Fitting a nanobody to an excinuclease domain protein

A phenylalanine on one strand of the target offered a binder two things at once: a ring to pack against and a backbone available for hydrogen bonding. Around it lay a helix face and several loops. The target was an excinuclease ABC C subunit domain protein from Bacteroidota, and the binder was a nanobody.

Target sequence: MECFVYIIYSEKLDQFYKGQTQNIQKRIERHNAGSEKATKAGCPWRFIWSGQKDSRSEALLLENKLKNLSRKRLIQFMLKYSEGFATQNELLFIQKLS

Starting nanobody: QVQLVESGGGLVQPGGSLRLSCAASGFTFSNSPMNWYRQVPGQGLEWVTSIYTGGTTFYADSVKGRFTVSRDNPKSTVSLQMNSLKPEDTGVYYCMALEFGRGVYKHWGQGTQVTVSS

The predicted pose of the binder on its target:
């Protein structure tokens, strides 16, 4: 079963959020509907980066790693694995932050 | 097979308006965020706006307040209303869909030319 680790960004808070899901679009919609306590304050959230994993356990391991990274290291991670960017626009945005 | 077909481009004077449309087929439109990009001559692709399936929108700073993106999920269309057009808005406008399936796929249309000139 395919699982995704994803990174979204709030311009309002200037903050990243990291999560895992089997359905990226549905999860982002819930964040932006204000249905998630952890992300409600930062709406709206923009999809930045994702990585596919073969199992939920692998996705949870990556998610936990990303949650423990500093902002600088999270940015470096996304730039290293740049195939995960939603589009070139998000790559360019993240490059400006490095 | 996936198709995105843009229409509504043309020549318009500064200060004028145009409405672009993008007709989609061959994928589950209602599960796909839709995007508008533009290619300005001599430059790379520039993101213009995005609309997510729940209606949340994002705009580049250069178009905020002048452009409005909308979608009609039953008709599988996304539209871009462009008001107060400037010469720097000139370019080829592309519709792009993010499809979520076994991976994340990007589907691009062929583009429609917008020219803002007196």
């Amino acid at each position: 079963m395919e699982c995704f680790v994803y990174i979204i960004y709030s311009e309002k808070l200037d903050q990243f959020y990291k999560g895992q899901t089997q359905n990226i679009q549905k999860r982002i919609e819930r964040h932006n509907a204000g249905s998630e306590k952890a992300t409600k304050a930062g709406c709206p959230w923009r999809f930045i980066w994702s990585g596919q994993k073969d199992s939920r356990s692998e996705a949870l391991l990556l998610e936990n790693k990303l949650k423990n990274l500093s902002r600088k290291r999270l940015i470096q991670f996304m730039l290293k694995y740049s195939e995960g960017f939603a589009t070139q626009n998000e790559l360019l945005f993240i490059q400006k932050l490095s | 097979q996936v198709q995105l077909v843009e229409s509504g481009g043309g020549l318009v004077q500064p200060g004028g308006s145009l409405r672009l449309s993008c007709a989609a087929s061959g994928f589950t439109f209602s599960n796909s965020p839709m995007n508008w990009y533009r290619q300005v001559p001599g430059q790379g692709l520039e993101w213009v706006t995005s609309i997510y399936t729940g209606g949340t929108t994002f705009y580049a700073d250069s178009v905020k307040g002048r452009f409005t993106v909308s979608r009609d999920n039953p008709k599988s269309t996304v539209s871009l209303q462009m008001n107060s057009l400037k010469p720097e808005d000139t370019g080829v406008y592309y519709c792009m869909a993010l499809e979520f399936g076994r991976g994340v796929y990007k589907h691009w249309g062929q583009g429609t030319q917008v020219t803002v000139s007196s």

Numbering ran sequentially along each chain, not by an antibody scheme. In the starting model, that phenylalanine, target Phe47, met binder Tyr52 from CDR2 and Phe100 from CDR3, two of the three binding loops. All structures and effects on binding came from computation, not experiment. Each variant carried mutations in the parent, meaning the best nanobody so far.

Leu98 to Asp was predicted to be severely damaging. This CDR3 leucine had only grazed target Phe47 and Ala86, and the variant had no reliable bound pose. A carboxylate beside a nonpolar ring may have been costly, since a charge that leaves water needs polar partners.

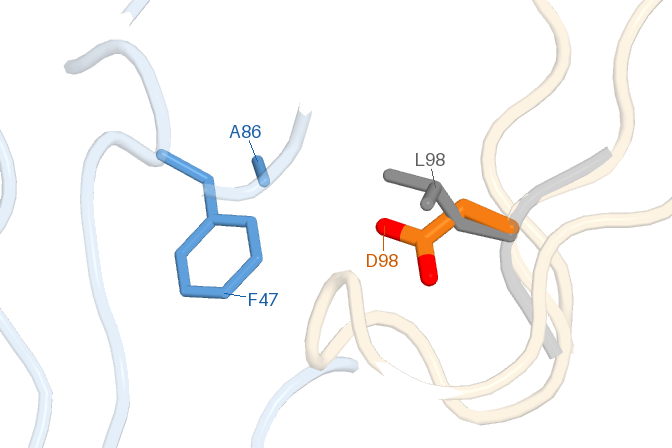
Leu98 to Asp is overlaid on the parent's pose near target Phe47 and Ala86, with the old side chain gray, the new one orange and target residues blue. Each close-up shows one of several predicted models, with close polar atoms joined by dashes; the discussion ignores those that don't recur across predictions.

Phe58 to Tyr with Val104 to Glu was predicted to diminish binding sharply. In the parent, Phe58 of CDR2 lay against target Pro44, Trp45 and Arg46, while Val104 of CDR3 brushed target Ile24 and Ser50. Both mutations added polarity at nonpolar side chains, but the variant could not be placed with confidence, and either could have been responsible.

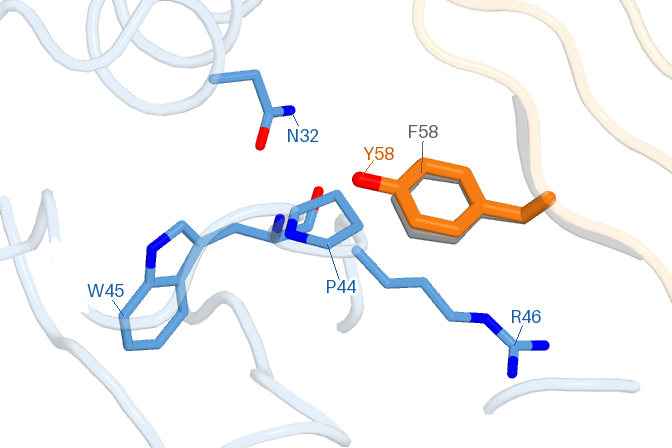
Phe58 to Tyr is overlaid on the parent's pose beside target Asn32, Pro44, Trp45 and Arg46.

Gly103 to Leu was predicted to be damaging. The CDR3 glycine had lightly touched target Phe4 and Gln52, and with leucine the pose became uncertain. Glycine fits tight spaces and permits unusual backbone angles, either of which the loop may have needed.

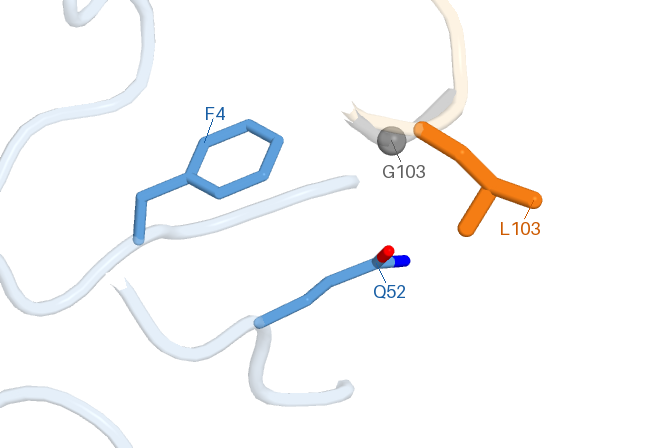
Gly103 to Leu is shown with target Phe4 and Gln52.

For Asn31 to Trp together with Val104 to Arg, the prediction was greatly diminished binding. Asn31 in CDR1 had scarcely reached target Gln25, and binder Val104 had been just as marginal against target Ile24 and Ser50. The larger replacements gave no dependable complex, leaving their separate effects unknown.

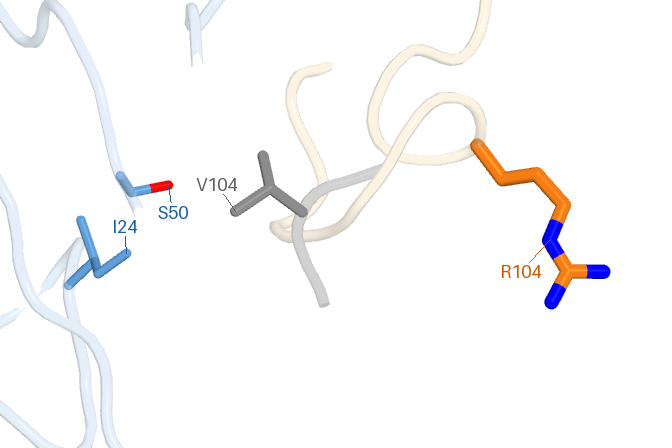
Val104 to Arg is overlaid on the parent's pose near target Ile24 and Ser50.

Gly101 to Pro with Gly103 to His was predicted to be highly damaging. The first glycine had skimmed target Glu2 and Phe4, the second target Phe4 and Gln52, and no trustworthy pose emerged without them. Because those contacts were so light, a change in CDR3 shape was a plausible cause.

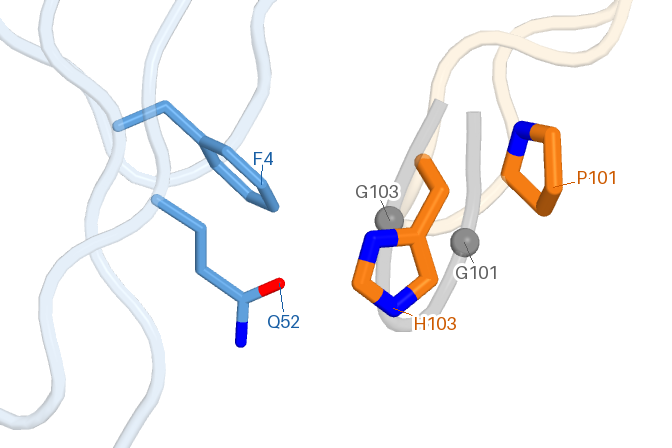
Gly101 to Pro and Gly103 to His are shown with target Phe4 and Gln52.

Tyr52 to Phe was predicted to diminish binding. The tyrosine had rested on target Ile28 and hydrogen-bonded to the backbone of target Phe47. Phenylalanine kept the ring and lacked only the hydroxyl, yet the pose became unreliable, suggesting that this bond helped position the nanobody.

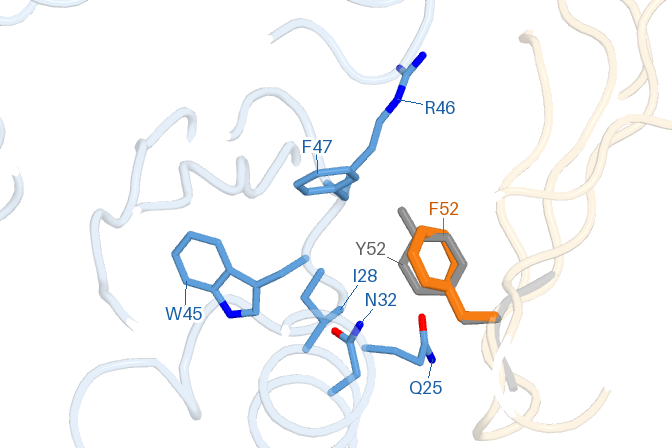
Tyr52 to Phe is overlaid on the parent's pose near target Ile28, Arg46 and Phe47.

Changing Leu98 to Trp was predicted to be damaging. Leucine's light contact with target Phe47 and Ala86 gave way to an uncertain placement. Tryptophan fared less badly than aspartate had, as might be expected if the position preferred a nonpolar group but had limited room.

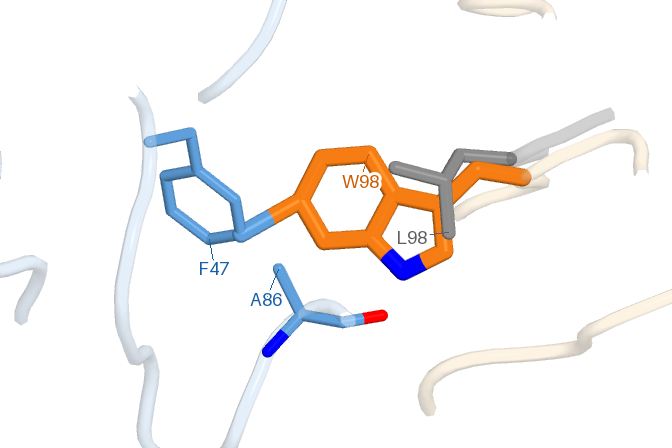
Leu98 to Trp is shown with target Phe47 and Ala86.

Together, Tyr52 to His and Gly101 to Leu were predicted to diminish binding greatly. No clear pose remained. Histidine was probably too short to reproduce tyrosine's bond to target Phe47, although losing the glycine near target Glu2 and Phe4 could also have contributed.

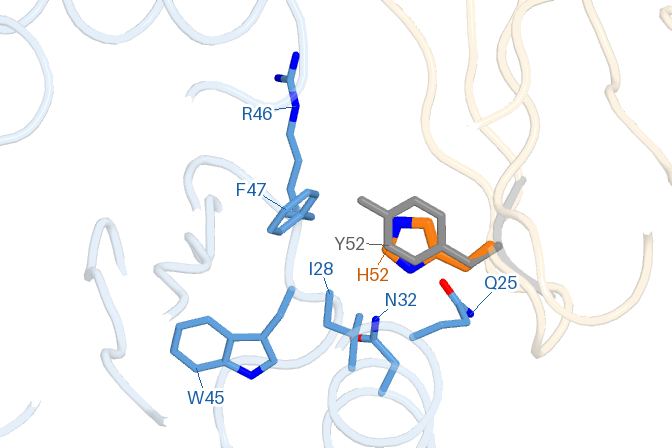
Tyr52 to His is overlaid on the parent's pose near target Ile28, Arg46 and Phe47.

Thr53 to Val with Tyr105 to Lys was predicted to boost binding strongly. Thr53 in CDR2 had hydrogen-bonded to Gln25 and Glu29 on the target helix and packed against the former. Valine, similar in shape but with a methyl in place of the hydroxyl, packed against both, while its backbone bonded to target Glu29. Binder Tyr52 also gained contact with target Arg46, and binder Leu98 with target Thr87.

Glutamine and glutamate have nonpolar stems beneath their polar tips, which may have suited valine. Binder position 105 made no steady target contact as either tyrosine or lysine, but it could have acted through loop shape or charge, so neither mutation could take sole credit. Both were carried forward in the new parent.

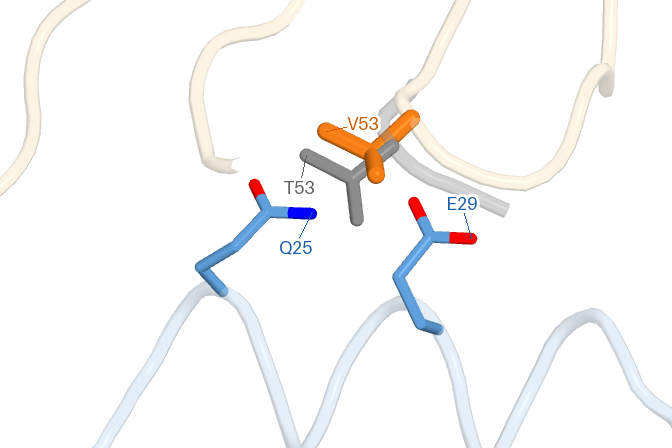
Thr53 to Val is shown with target Gln25 and Glu29.

Pro33 to Phe was predicted to be advantageous. Where the CDR1 proline had only grazed target Gln25, phenylalanine packed against target Gln25, Ile28 and Phe47, apparently filling space between helix and strand. Binder Thr56 also settled against target Asn32, and binder Leu98 against target Phe47. This variant became the parent.

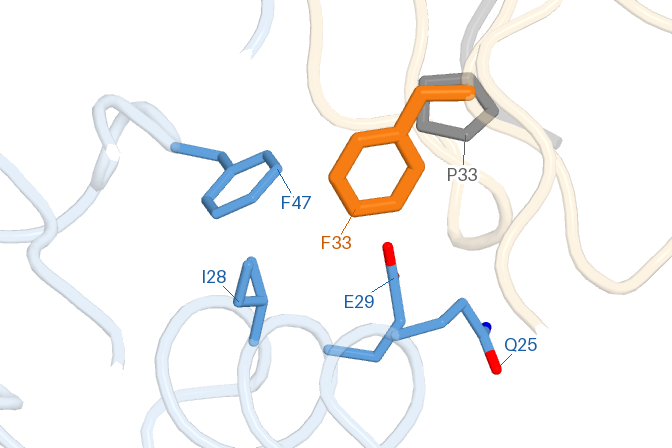
Pro33 to Phe is shown with target Gln25, Ile28, Glu29 and Phe47.

Pairing Tyr52 to Phe with Arg102 to Tyr was predicted to be severely damaging. The parent's Tyr52 lay against target Ile28 and Arg46 and bonded to target Phe47, whereas its Arg102 merely brushed target Glu2, Phe4 and Gln52. The variant had no reliable pose. The missing hydroxyl at binder position 52 was again a likely factor, though the arginine's share was not isolated.

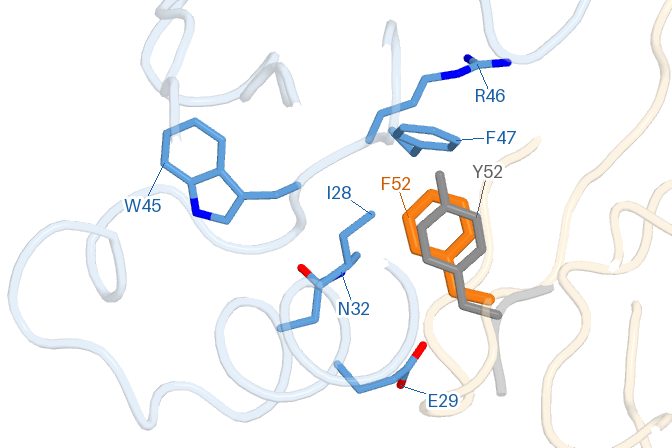
Tyr52 to Phe is overlaid on the parent's pose beside target Ile28, Glu29, Arg46 and Phe47.

Tyr52 to Trp with Gly54 to Phe was predicted to diminish binding steeply. The backbone of binder Gly54 had bonded to target Glu29, close to the tyrosine's contacts. Two bulky replacements may have crowded CDR2 against the helix, but the pose was too uncertain to show this.

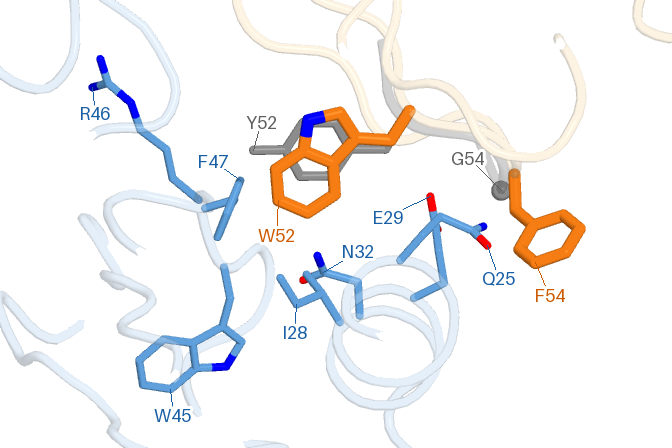
Tyr52 to Trp and Gly54 to Phe are shown with target Ile28, Glu29, Arg46 and Phe47.

With Phe58 to Glu, predicted binding was greatly diminished. The ring had covered target Pro44, Trp45 and Arg46, and glutamate yielded no convincing complex. An acid near an arginine can look attractive, but this patch seemed to need a broad packing surface more than an opposite charge.

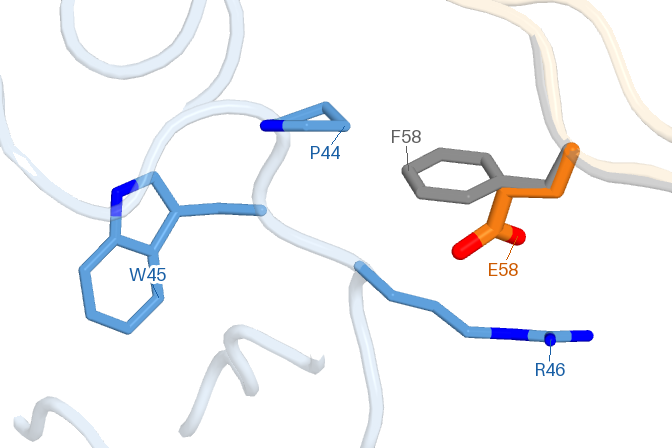
Phe58 to Glu is overlaid on the parent's pose beside target Pro44, Trp45 and Arg46.

Lys106 to Arg was predicted to be tolerated, leaving binding about unchanged. In the parent, this CDR3 lysine lightly touched target Ala86, Thr87 and Gln88. Arginine hydrogen-bonded to the backbone of target Phe85 and Ala86, perhaps only replacing bonds otherwise made to water. The mutation was not kept.

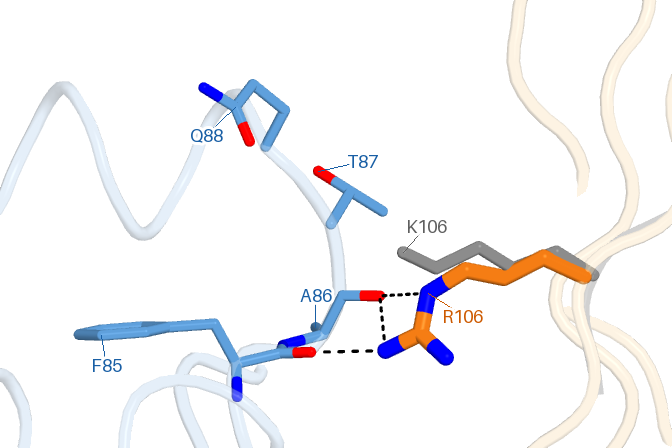
Lys106 to Arg is shown with target Phe85, Ala86, Thr87 and Gln88.

On its own, Tyr52 to Trp was predicted to be highly damaging. No dependable pose replaced the tyrosine's contacts with target Ile28, Arg46 and Phe47, even with binder Gly54 intact. Tryptophan's larger ring and differently placed hydrogen-bond donor probably could not match that geometry.

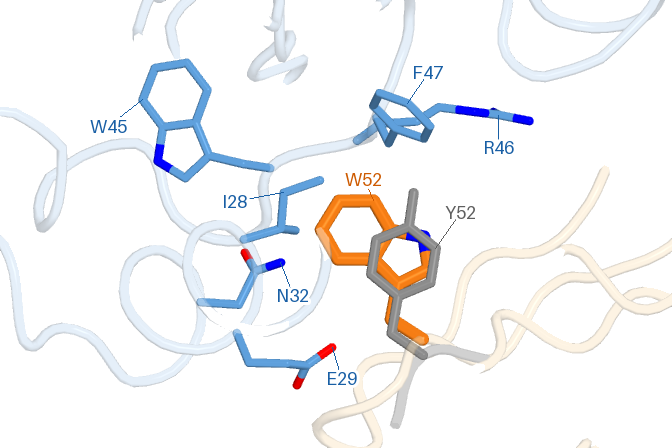
Tyr52 to Trp is overlaid on the parent's pose near target Ile28, Arg46 and Phe47.

Phe58 to Leu was predicted to diminish binding sharply. Leucine still reached target Pro44 and Arg46 but no longer packed against target Trp45. Elsewhere, binder Val53 lost its packing with target Glu29, and binder Asp61 came near the like-charged target Glu11. New packing between binder Tyr37 and target Thr87 evidently did not compensate. The smaller side chain may have let the whole interface shift.

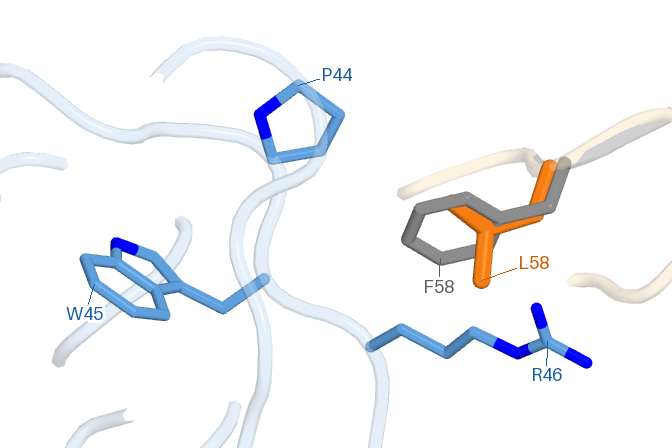
Phe58 to Leu is shown with target Pro44, Trp45 and Arg46.

The best design overall combined Pro33 to Phe, Thr53 to Val and Tyr105 to Lys. It had a confidently modelled interface and was predicted to bind far better than the starting nanobody.

Final nanobody: QVQLVESGGGLVQPGGSLRLSCAASGFTFSNSFMNWYRQVPGQGLEWVTSIYVGGTTFYADSVKGRFTVSRDNPKSTVSLQMNSLKPEDTGVYYCMALEFGRGVKKHWGQGTQVTVSS

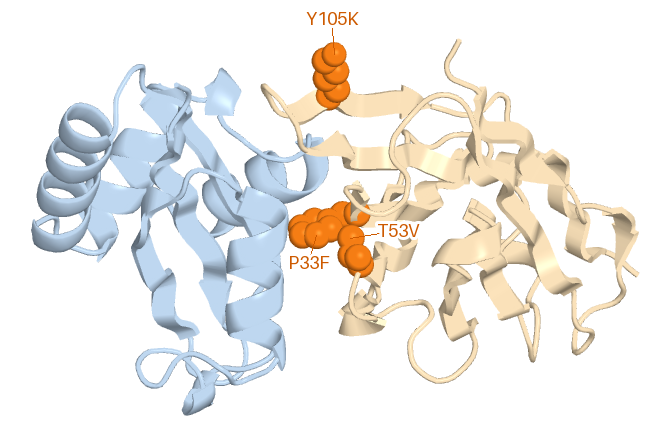
The final complex is shown with the target pale blue, the binder pale orange and the side chains that differ from the start as orange spheres.

The predictions favored a binder that surrounded target Phe47 with nonpolar side chains: phenylalanines at binder positions 33 and 100, both also reaching the helix, and a medium-sized leucine at 98. In CDR2 they favored tyrosine at 52, for its ring and its bond to the target backbone, and phenylalanine at 58, spanning target Pro44 to Arg46. Valine at 53 fitted against target Gln25 and Glu29, though it was only tested alongside binder Lys105. Binder Tyr37, Trp47, Thr56 and Met96 supplied further contacts but, like Phe100, were never varied.

The predictions disfavored other aromatics at binder position 52, an acid or a smaller side chain at 58, and an acid or a bulky ring at 98. Every variant that replaced binder Gly54, Gly101 or Gly103, or put a charge at 104, also lost ground, although only Gly103 was tested alone. Light contact therefore did not mean that a position was free to change. The predicted gains came with added packing around the target's helix and Phe47 while the existing aromatic contacts stayed in place.